Nanobody substitutions against a BolA/IbaG family protein

The target was a small protein of the BolA/IbaG family, a group associated with iron-sulfur metabolism. The site lay across a helical surface, an adjoining loop and a strand. The binder was a nanobody (VHH), numbered sequentially along its chain and not by an antibody scheme. None of the binders here was made or assayed, so every structure and every effect on binding is a prediction.

Target sequence: MTPVEITALIRRALPDAHVEAFDRTGTHDHYNLKIISKGFAGLAPLDRHRLVYKALGEALDDGRLHAVELITQTPDVM

Starting nanobody: DVQLVESGGGSVQAGGSLRLSCAASGKTISKLIMGWFRQAPGKEREGVAAGSSRLRLTYYADSVKGRFTVSLDNAENTVYLQMNSLKPEDTALYYCAADTKGNYGFLDPSAYDYWGQGTQVTVSS

Backbone model:
């Protein structure tokens, strides 16, 4: 699964998301993701992760993604 | 379709350790989010720890961070909770739970669709 496809799934839930995807293994199924979105504002860290994992759920369930580590941030307001 | 059986509860003095086990059957835990919850008399059930082998992550309640460790043994289809430096406040009925529907609530009990019967942990001062 490519970073472009990952970004598309995340944007279904977070239309403004900026996604930086790092393919940890070169196999397109193990990623570190950095996600920046206004949609994280007001959410506790666990709720932010829940939102992202739900958006990726189909790909996690069918094995297109195997391991995904997340960094979630709100945009810099300064 | 998922059955969870907890074991390893008991009585221990403050500062002691216990290791809880949760044997799963019906589905492999490697694809699930597994959680540990506890409920003391007169209190609401609260999340303690959660883990996922697939996501390579663990979550802990602030009250147990550094003292409790969740681990998943995919070969034995068993999830563990190592509880160290136990306090009287840890006294509760401890439950294992599985999220099979991808709710990703981690420490939120409403995200879990299968539950064990619970194992009692009692910590005396």
């Amino acid at each position: 699964m490519t970073p472009v496809e990952i970004t598309a799934l995340i944007r279904r839930a977070l239309p403004d998301a900026h996604v930086e995807a790092f393919d940890r293994t070169g196999t397109h199924d193990h990623y570190n993701l950095k996600i920046i979105s206004k949609g994280f504002a007001g959410l506790a860290p666990l709720d932010r992760h829940r939102l992202v994992y739900k958006a990726l759920g189909e790909a996690l369930d069918d094995g297109r993604l195997h391991a995904v580590e997340l960094i979630t941030q709100t945009p810099d307001v300064m | 379709d998922v059955q969870l059986v907890e074991s390893g509860g008991g009585s221990v003095q403050a500062g002691g350790s216990l290791r809880l086990s949760c044997a799963a059957s019906g589905k492999t835990i490697s694809k699930l989010i597994m959680g540990w919850f506890r409920q003391a008399p007169g209190k609401e059930r609260e999340g303690v720890a959660a883990g996922s082998s697939r996501l390579r992550l663990t979550y802990y309640a602030d009250s147990v961070k550094g003292r409790f460790t969740v681990s998943l043994d995919n070969a034995e289809n068993t999830v563990y909770l190592q509880m160290n430096s136990l306090k009287p406040e840890d006294t509760a009925l401890y439950y294992c739970a599985a999220d099979t529907k991808g709710n990703y609530g981690f420490l939120d009990p409403s995200a879990y669709d299968y539950w064990g019967q619970g194992t009692q942990v009692t910590v005396s001062s």

Each variant was built on the template, meaning the best design up to that point, and compared with it. The first template was the starting nanobody, which the calculation could not place reliably on the target.

Variant 1. Isoleucine in place of Tyr104 and methionine in place of Phe106, both in the binder's CDR3, were predicted to diminish binding. The substitutions exchanged aromatic rings for aliphatic side chains and removed the tyrosine hydroxyl. Neither this variant nor the template had a dependable position on the target, so no contacts explained the difference. The template was kept.

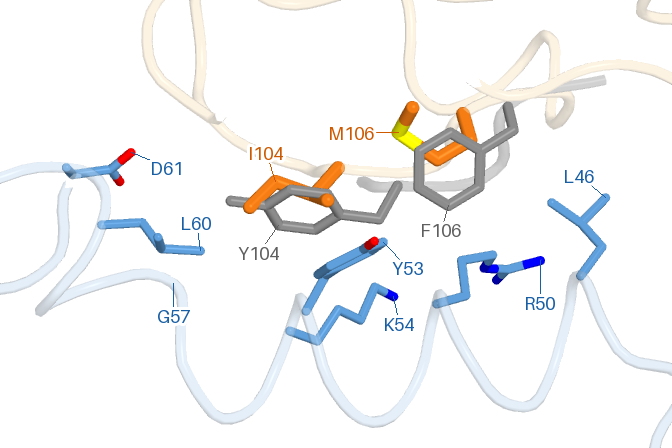
Isoleucine in place of Tyr104 and methionine in place of Phe106 near target Leu46, Arg50, Tyr53 and Lys54, with old side chains gray, new ones orange and target residues blue. Throughout, dashed lines are the polar contacts of just the one model drawn; the description keeps to bonds found in a majority of the models.

Variant 2. Alanine in place of Leu55 in CDR2, together with asparagine in place of Gly102 in CDR3, was disfavored by the calculation. The first substitution shortened a hydrophobic side chain, and the second added a polar one where there had been none. The binding mode remained uncertain, and the loss could not be assigned to either. Both were dropped.

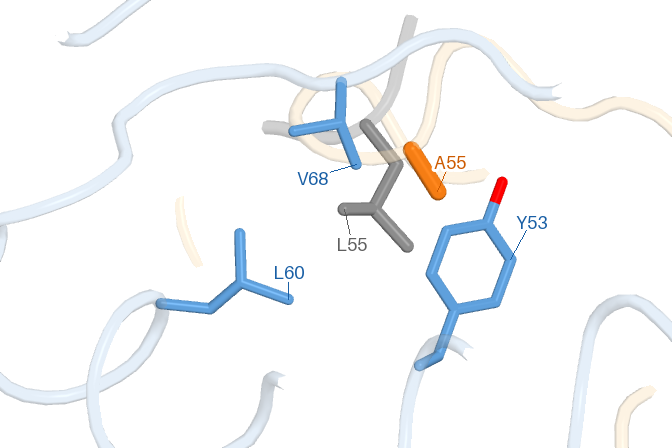
Alanine in place of Leu55, with target Tyr53, Leu60 and Val68.

Variant 3. With tryptophan in place of Tyr104 in CDR3, predicted binding was reduced. The position stayed aromatic but became bulkier. Again there was no settled complex from which to read a cause, and the starting nanobody remained the template.

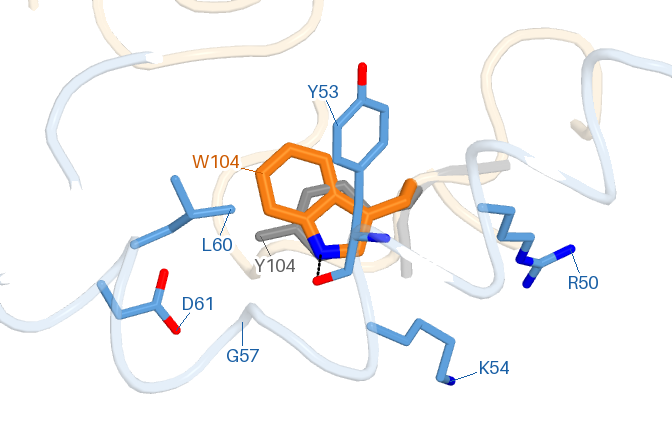
Tryptophan in place of Tyr104, with target Arg50, Tyr53, Lys54 and Leu60.

Variant 4. Histidine in place of Arg56 and arginine in place of Thr58 in CDR2, with aspartate in place of Asn103 in CDR3, were predicted to boost binding. The nanobody now took up a defined position. Its Asp103 formed salt bridges with target Arg50 and Lys54, as well as a backbone hydrogen bond to Arg50. Binder His56 only grazed target His66 and Ala67, and binder Arg58 made no lasting contact. A carboxylate facing basic side chains on a helix was a plausible source of the gain, although the three substitutions were never separated. All three were carried into the new template.

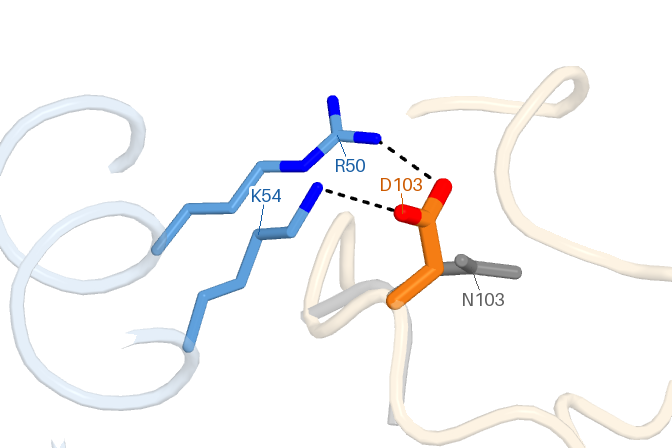
Aspartate in place of Asn103, with target Arg50 and Lys54.

Variant 5. Tyrosine in place of Leu57 in CDR2 and arginine in place of Gly102 in CDR3 were computed to be highly favorable. The leucine had rested against target Tyr53. The tyrosine lay instead against target His49, Glu69 and Leu70 and hydrogen-bonded to the backbone of Leu70, linking the helix to the strand. Binder Gly102 had only brushed target Lys54, whereas the arginine met target Asp61 and formed a salt bridge with it.

Elsewhere, binder Arg54 gained contact with target Asp61, a hydrogen bond to its backbone, and a backbone-to-backbone hydrogen bond with target Ala67. Salt bridges from binder Asp103 to target Lys54 and from binder Asp108 to target Arg50 were lost. The new anchors on either side of the site apparently outweighed these losses, though the share of each substitution was unknown. This variant became the template.

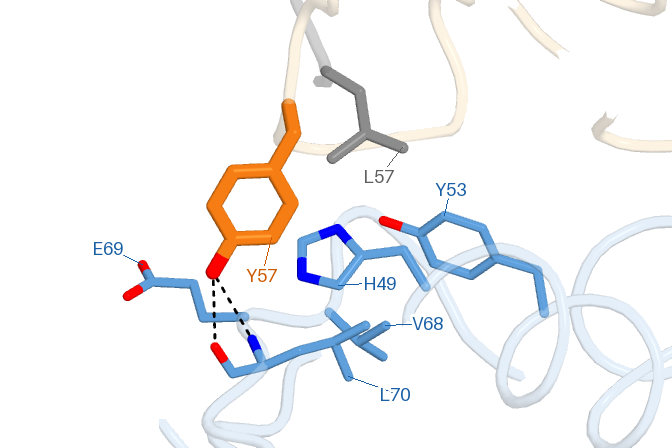
Tyrosine in place of Leu57, with target His49, Tyr53, Glu69 and Leu70.

Variant 6. Leucine in place of Tyr104 in CDR3 was predicted to diminish binding sharply. In the template, the tyrosine lay against target Arg50, Tyr53 and Lys54. With leucine, the nanobody could no longer be placed reliably. A flat ring can cover both an aromatic neighbor and the aliphatic stems of arginine and lysine, and a shorter, branched side chain probably could not do the same. The tyrosine was retained.

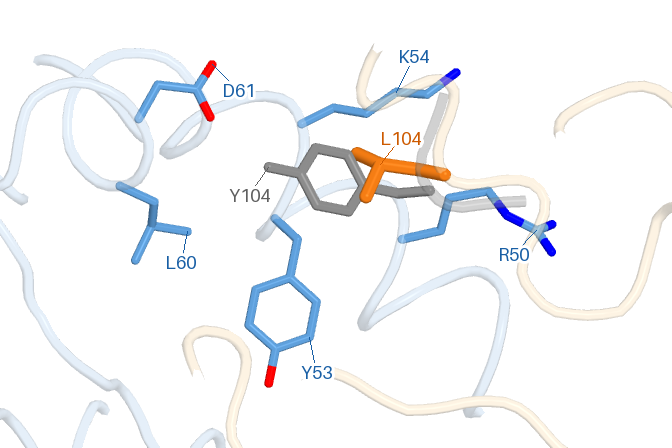
Leucine in place of Tyr104, with target Arg50, Tyr53 and Lys54.

Variant 7. The calculation strongly disfavored tryptophan in place of Tyr57 in CDR2 combined with methionine in place of Tyr104 in CDR3. These tyrosines had served different parts of the target, Tyr57 at His49, Glu69 and Leu70, and Tyr104 at Arg50, Tyr53 and Lys54. The variant had no well-defined binding mode. Tryptophan is larger and lacks the hydroxyl, while methionine offers no ring, so either or both could have been responsible. Neither was kept.

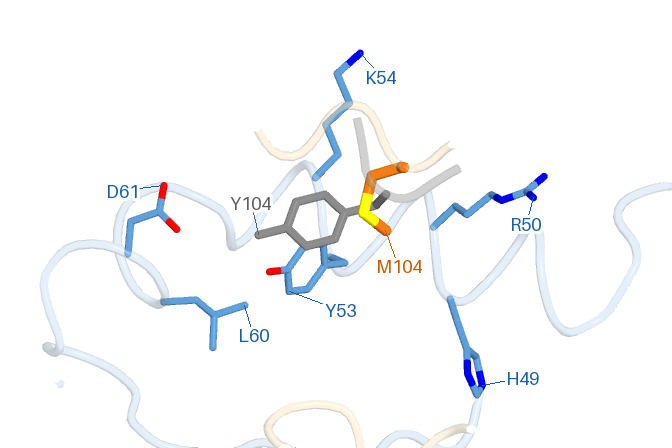
Methionine in place of Tyr104, with target Arg50, Tyr53 and Lys54.

Variant 8. Tyrosine in place of Phe106 in CDR3 greatly reduced predicted binding. The phenylalanine had nestled against target Leu46 and Tyr53, and adding a single hydroxyl left the complex without a dependable arrangement. This suggested a close-fitting nonpolar contact, with either no room for the oxygen or no partner to repay its removal from water. The template stood.

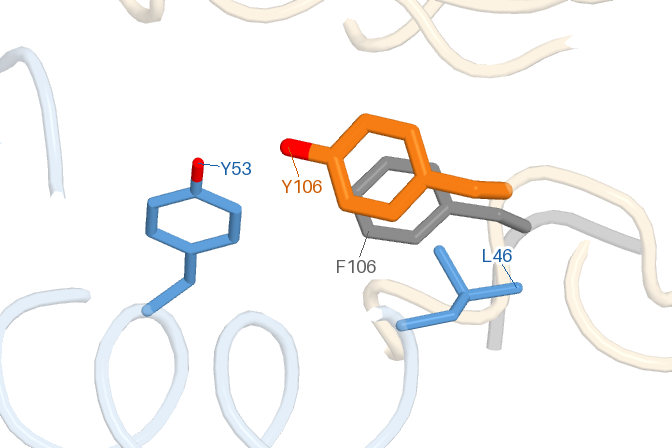
Tyrosine in place of Phe106, with target Leu46 and Tyr53.

Variant 9. Methionine in place of Tyr57 in CDR2 was computed to be very unfavorable. The nanobody still had a position on the target, but the methionine made no persistent contact, giving up the tyrosine's packing and its hydrogen bond to the backbone of target Leu70. The effect spread along CDR2. Binder Arg54 lost its backbone hydrogen bond with target Ala67, and binder Tyr59 lost its packing against target His49 and its hydrogen bond to target Tyr53.

The salt bridges from binder Asp103 to target Lys54 and from binder Asp108 to target Arg50 returned without making up the loss. As a single substitution, this variant suggested that Tyr57 helped seat the surrounding loop, and the tyrosine stayed.

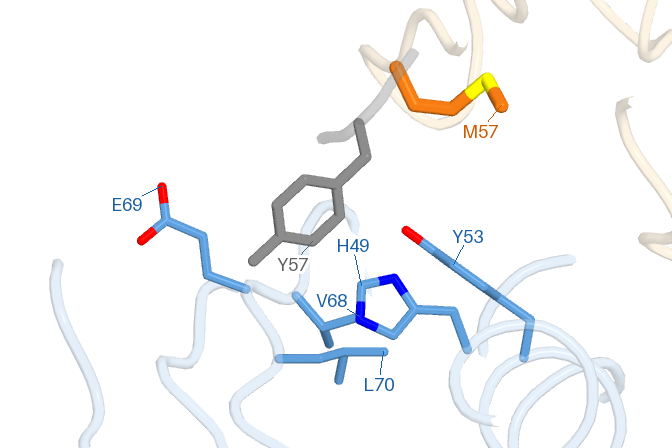
Methionine in place of Tyr57, with target His49, Tyr53, Glu69 and Leu70.

Variant 10. With glycine in place of Ser53 in CDR2, predicted binding was much reduced. The serine had made only marginal contact with target His66, yet the variant could not be positioned with any certainty. So slight a contact did not explain the result. Glycine may have loosened the backbone just ahead of the stretch of CDR2 that met the target. The serine was kept.

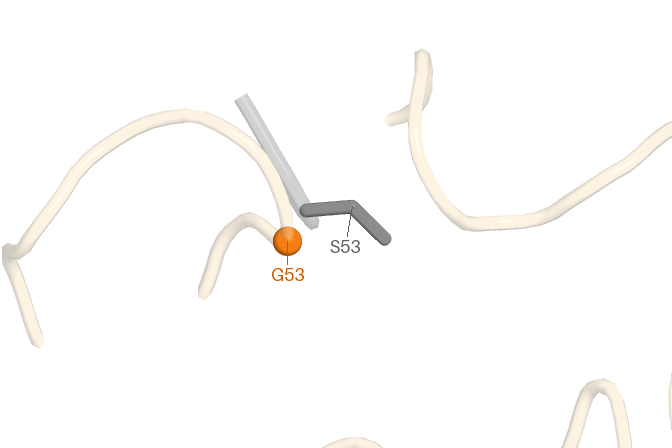
Glycine in place of Ser53, with no target residue close enough to be drawn.

Variant 11. Alanine in place of Ser53 and isoleucine in place of Tyr59 in CDR2, with tryptophan in place of Asp103 in CDR3, were strongly disfavored by the calculation. Besides the serine's faint contact, the template had Tyr59 lying against target Leu46 and His49 and hydrogen-bonding to His49 and Tyr53. Its Asp103 held target Arg50 by a salt bridge and a backbone hydrogen bond. No reliable complex emerged for the variant. Losing the tyrosine's ring and hydroxyl or the aspartate's charge could each have mattered, but the effects were inseparable. All three substitutions were discarded.

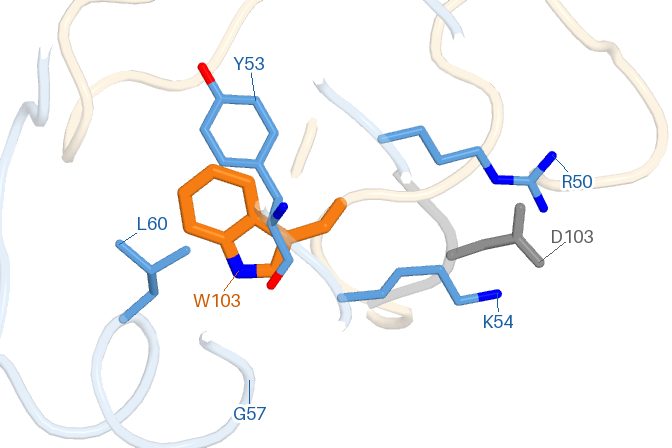
Tryptophan in place of Asp103, with the variant laid onto the template's pose beside target Arg50, Tyr53 and Lys54.

Variant 12. Aspartate in place of Tyr104 and leucine in place of Phe106, both in CDR3, were predicted to diminish binding severely. The two rings had flanked target Tyr53, with Tyr104 also covering target Arg50 and Lys54, and Phe106 reaching target Leu46. Without them the binding mode was unresolved. An aspartate near basic residues might seem a good match, but any added attraction apparently fell short of replacing the aromatic surface. The template was unchanged.

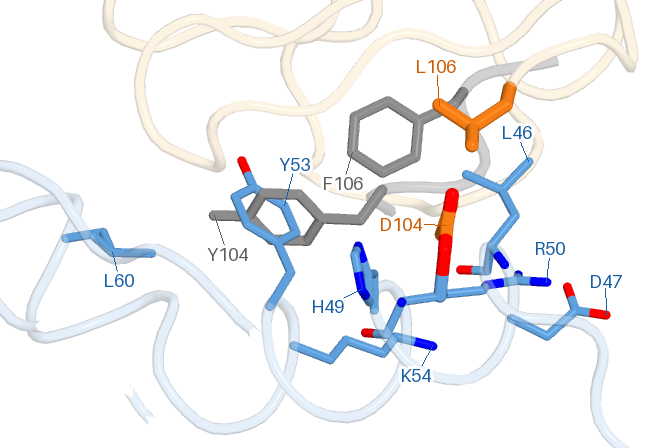
Aspartate in place of Tyr104 and leucine in place of Phe106, with target Leu46, Arg50, Tyr53 and Lys54.

Variant 13. Tyrosine in place of Leu107 in CDR3 was computed to be markedly unfavorable. The leucine had made a simple hydrophobic contact with target Leu46, and the variant had no dependable placement. A longer, rigid side chain with a polar tip probably fitted this spot poorly. The leucine was retained.

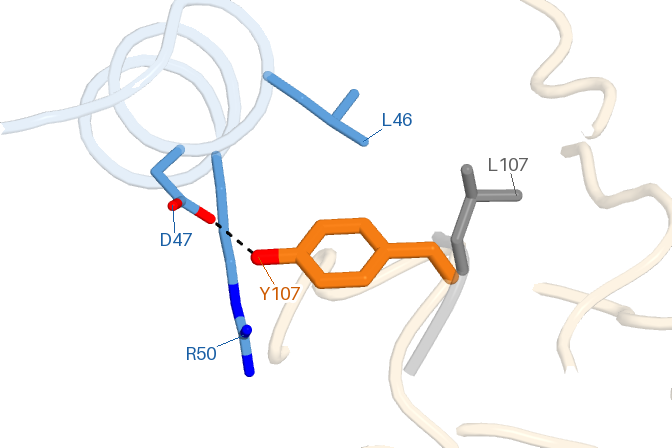
Tyrosine in place of Leu107, with target Leu46, Asp47 and Arg50.

Variant 14. Predicted binding was greatly reduced by tryptophan in place of Arg102, arginine in place of Asp103 and isoleucine in place of Leu107, all in CDR3. The template had paired Arg102 with target Asp61, Asp103 with target Arg50, and Leu107 with target Leu46. The variant found no settled position. It removed the positive charge facing an acid and put a positive charge opposite a base, which offered a likely explanation, though the isoleucine could also have contributed. None was carried forward.

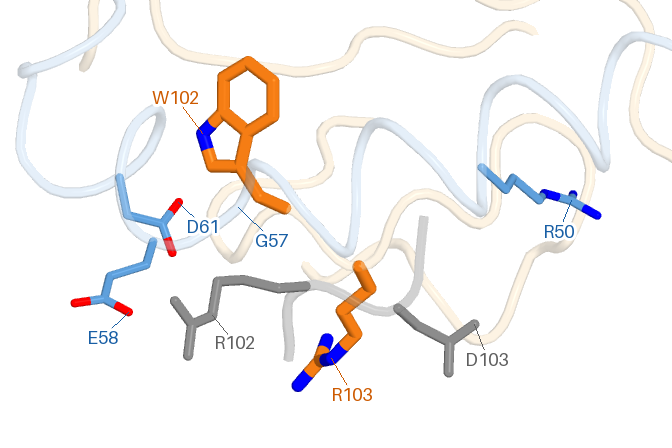
Tryptophan in place of Arg102 and arginine in place of Asp103, with target Arg50, Glu58 and Asp61.

Variant 15. Proline in place of His56 in CDR2 improved predicted binding. The histidine had lain against target Ala67 and Glu69, and the proline kept these contacts while adding Val68. Binder Tyr57 gained packing against target Tyr53 and gave up packing against Leu70, though its hydrogen bond to the Leu70 backbone remained. The salt bridges from binder Asp103 to target Lys54 and from binder Asp108 to target Arg50 formed again, while binder Tyr59 lost its hydrogen bond to target Tyr53.

Proline's compact ring may have fitted closely where the target's loop runs into the strand, and its restricted backbone may have steadied CDR2. This variant became the template.

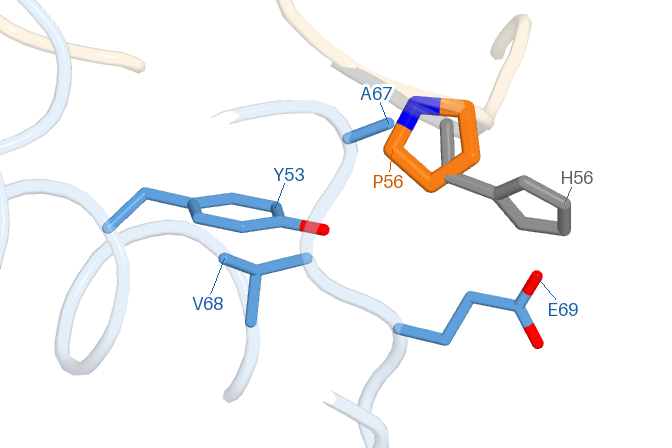
Proline in place of His56, with target Ala67, Val68 and Glu69.

Variant 16. Tryptophan in place of each of Gly105, Leu107 and Ala111 in CDR3 was heavily disfavored by the calculation. The glycine and alanine had only skimmed target Arg50, and the leucine had rested on target Leu46. With three large rings added, the nanobody could not be docked convincingly. Crowding or distortion of CDR3 was a plausible cause, but no single position could be blamed. The template was kept.

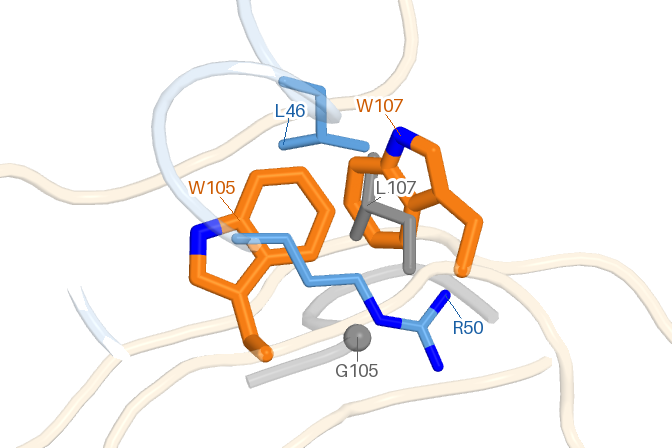
Tryptophan in place of Leu107 and Gly105, with the variant laid onto the template's pose beside target Leu46 and Arg50.

Variant 17. Lysine in place of Tyr104 in CDR3 was predicted to diminish binding by a wide margin. In this template the tyrosine spread across target Arg50, Tyr53, Lys54, Gly57 and Leu60, whereas the lysine variant had no reliable binding mode. Lysine removed the ring and brought a positive charge toward an already basic surface. Since uncharged leucine had also fared badly, repulsion was unlikely to be the whole cause, and tryptophan's result in the starting nanobody hinted that a ring alone was not enough. The tyrosine's particular size and shape seemed to matter, and it was retained.

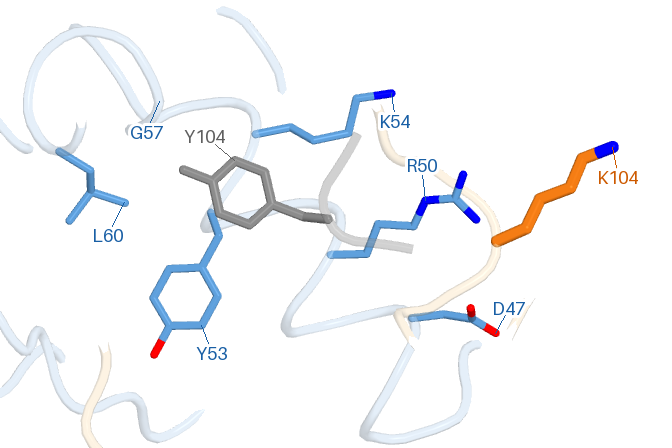
Lysine in place of Tyr104, with the variant laid onto the template's pose beside target Arg50, Tyr53, Lys54 and Leu60.

The best design overall was variant 15. It differed from the starting nanobody by Pro56, Tyr57, Arg58, Arg102 and Asp103. Its predicted binding was greatly improved over the start, and its interface was modelled with confidence.

Final nanobody: DVQLVESGGGSVQAGGSLRLSCAASGKTISKLIMGWFRQAPGKEREGVAAGSSRLPYRYYADSVKGRFTVSLDNAENTVYLQMNSLKPEDTALYYCAADTKRDYGFLDPSAYDYWGQGTQVTVSS

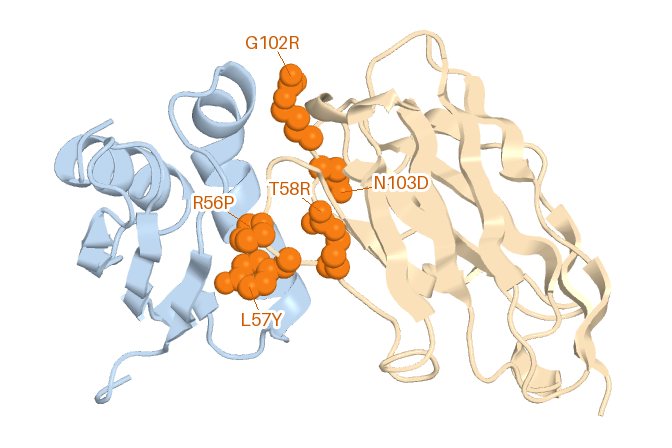
The whole final complex, with the target pale blue, the binder pale orange and the side chains that differ from the start shown as orange spheres.

Taken together, the predictions favored a binder that covered target Leu46, His49 and Tyr53 with aromatic and hydrophobic side chains. In CDR3 this meant tyrosine at 104 along the helix, phenylalanine at 106 against Leu46 and Tyr53, and leucine at 107 against Leu46. In CDR2 it meant proline at 56 against target Ala67 to Glu69, and tyrosine at 57 hydrogen-bonded to the backbone of target Leu70. Binder Leu55, against target Tyr53 and Leu60, and binder Tyr59, against target Leu46 and His49, completed the surface, though neither was changed alone.

Around this core, the favored design matched the target's charges. Binder Asp103 faced target Arg50 and Lys54, binder Asp108 also faced Arg50, and binder Arg54 and Arg102 faced target Asp61. These pairings had less direct support, because none of these residues was varied in isolation.

The predictions argued against replacing binder Tyr57 or Tyr104, adding a hydroxyl at 106, enlarging 107 or putting glycine at 53. Combinations that loaded CDR3 with tryptophans or undid its charge pairing were also disfavored.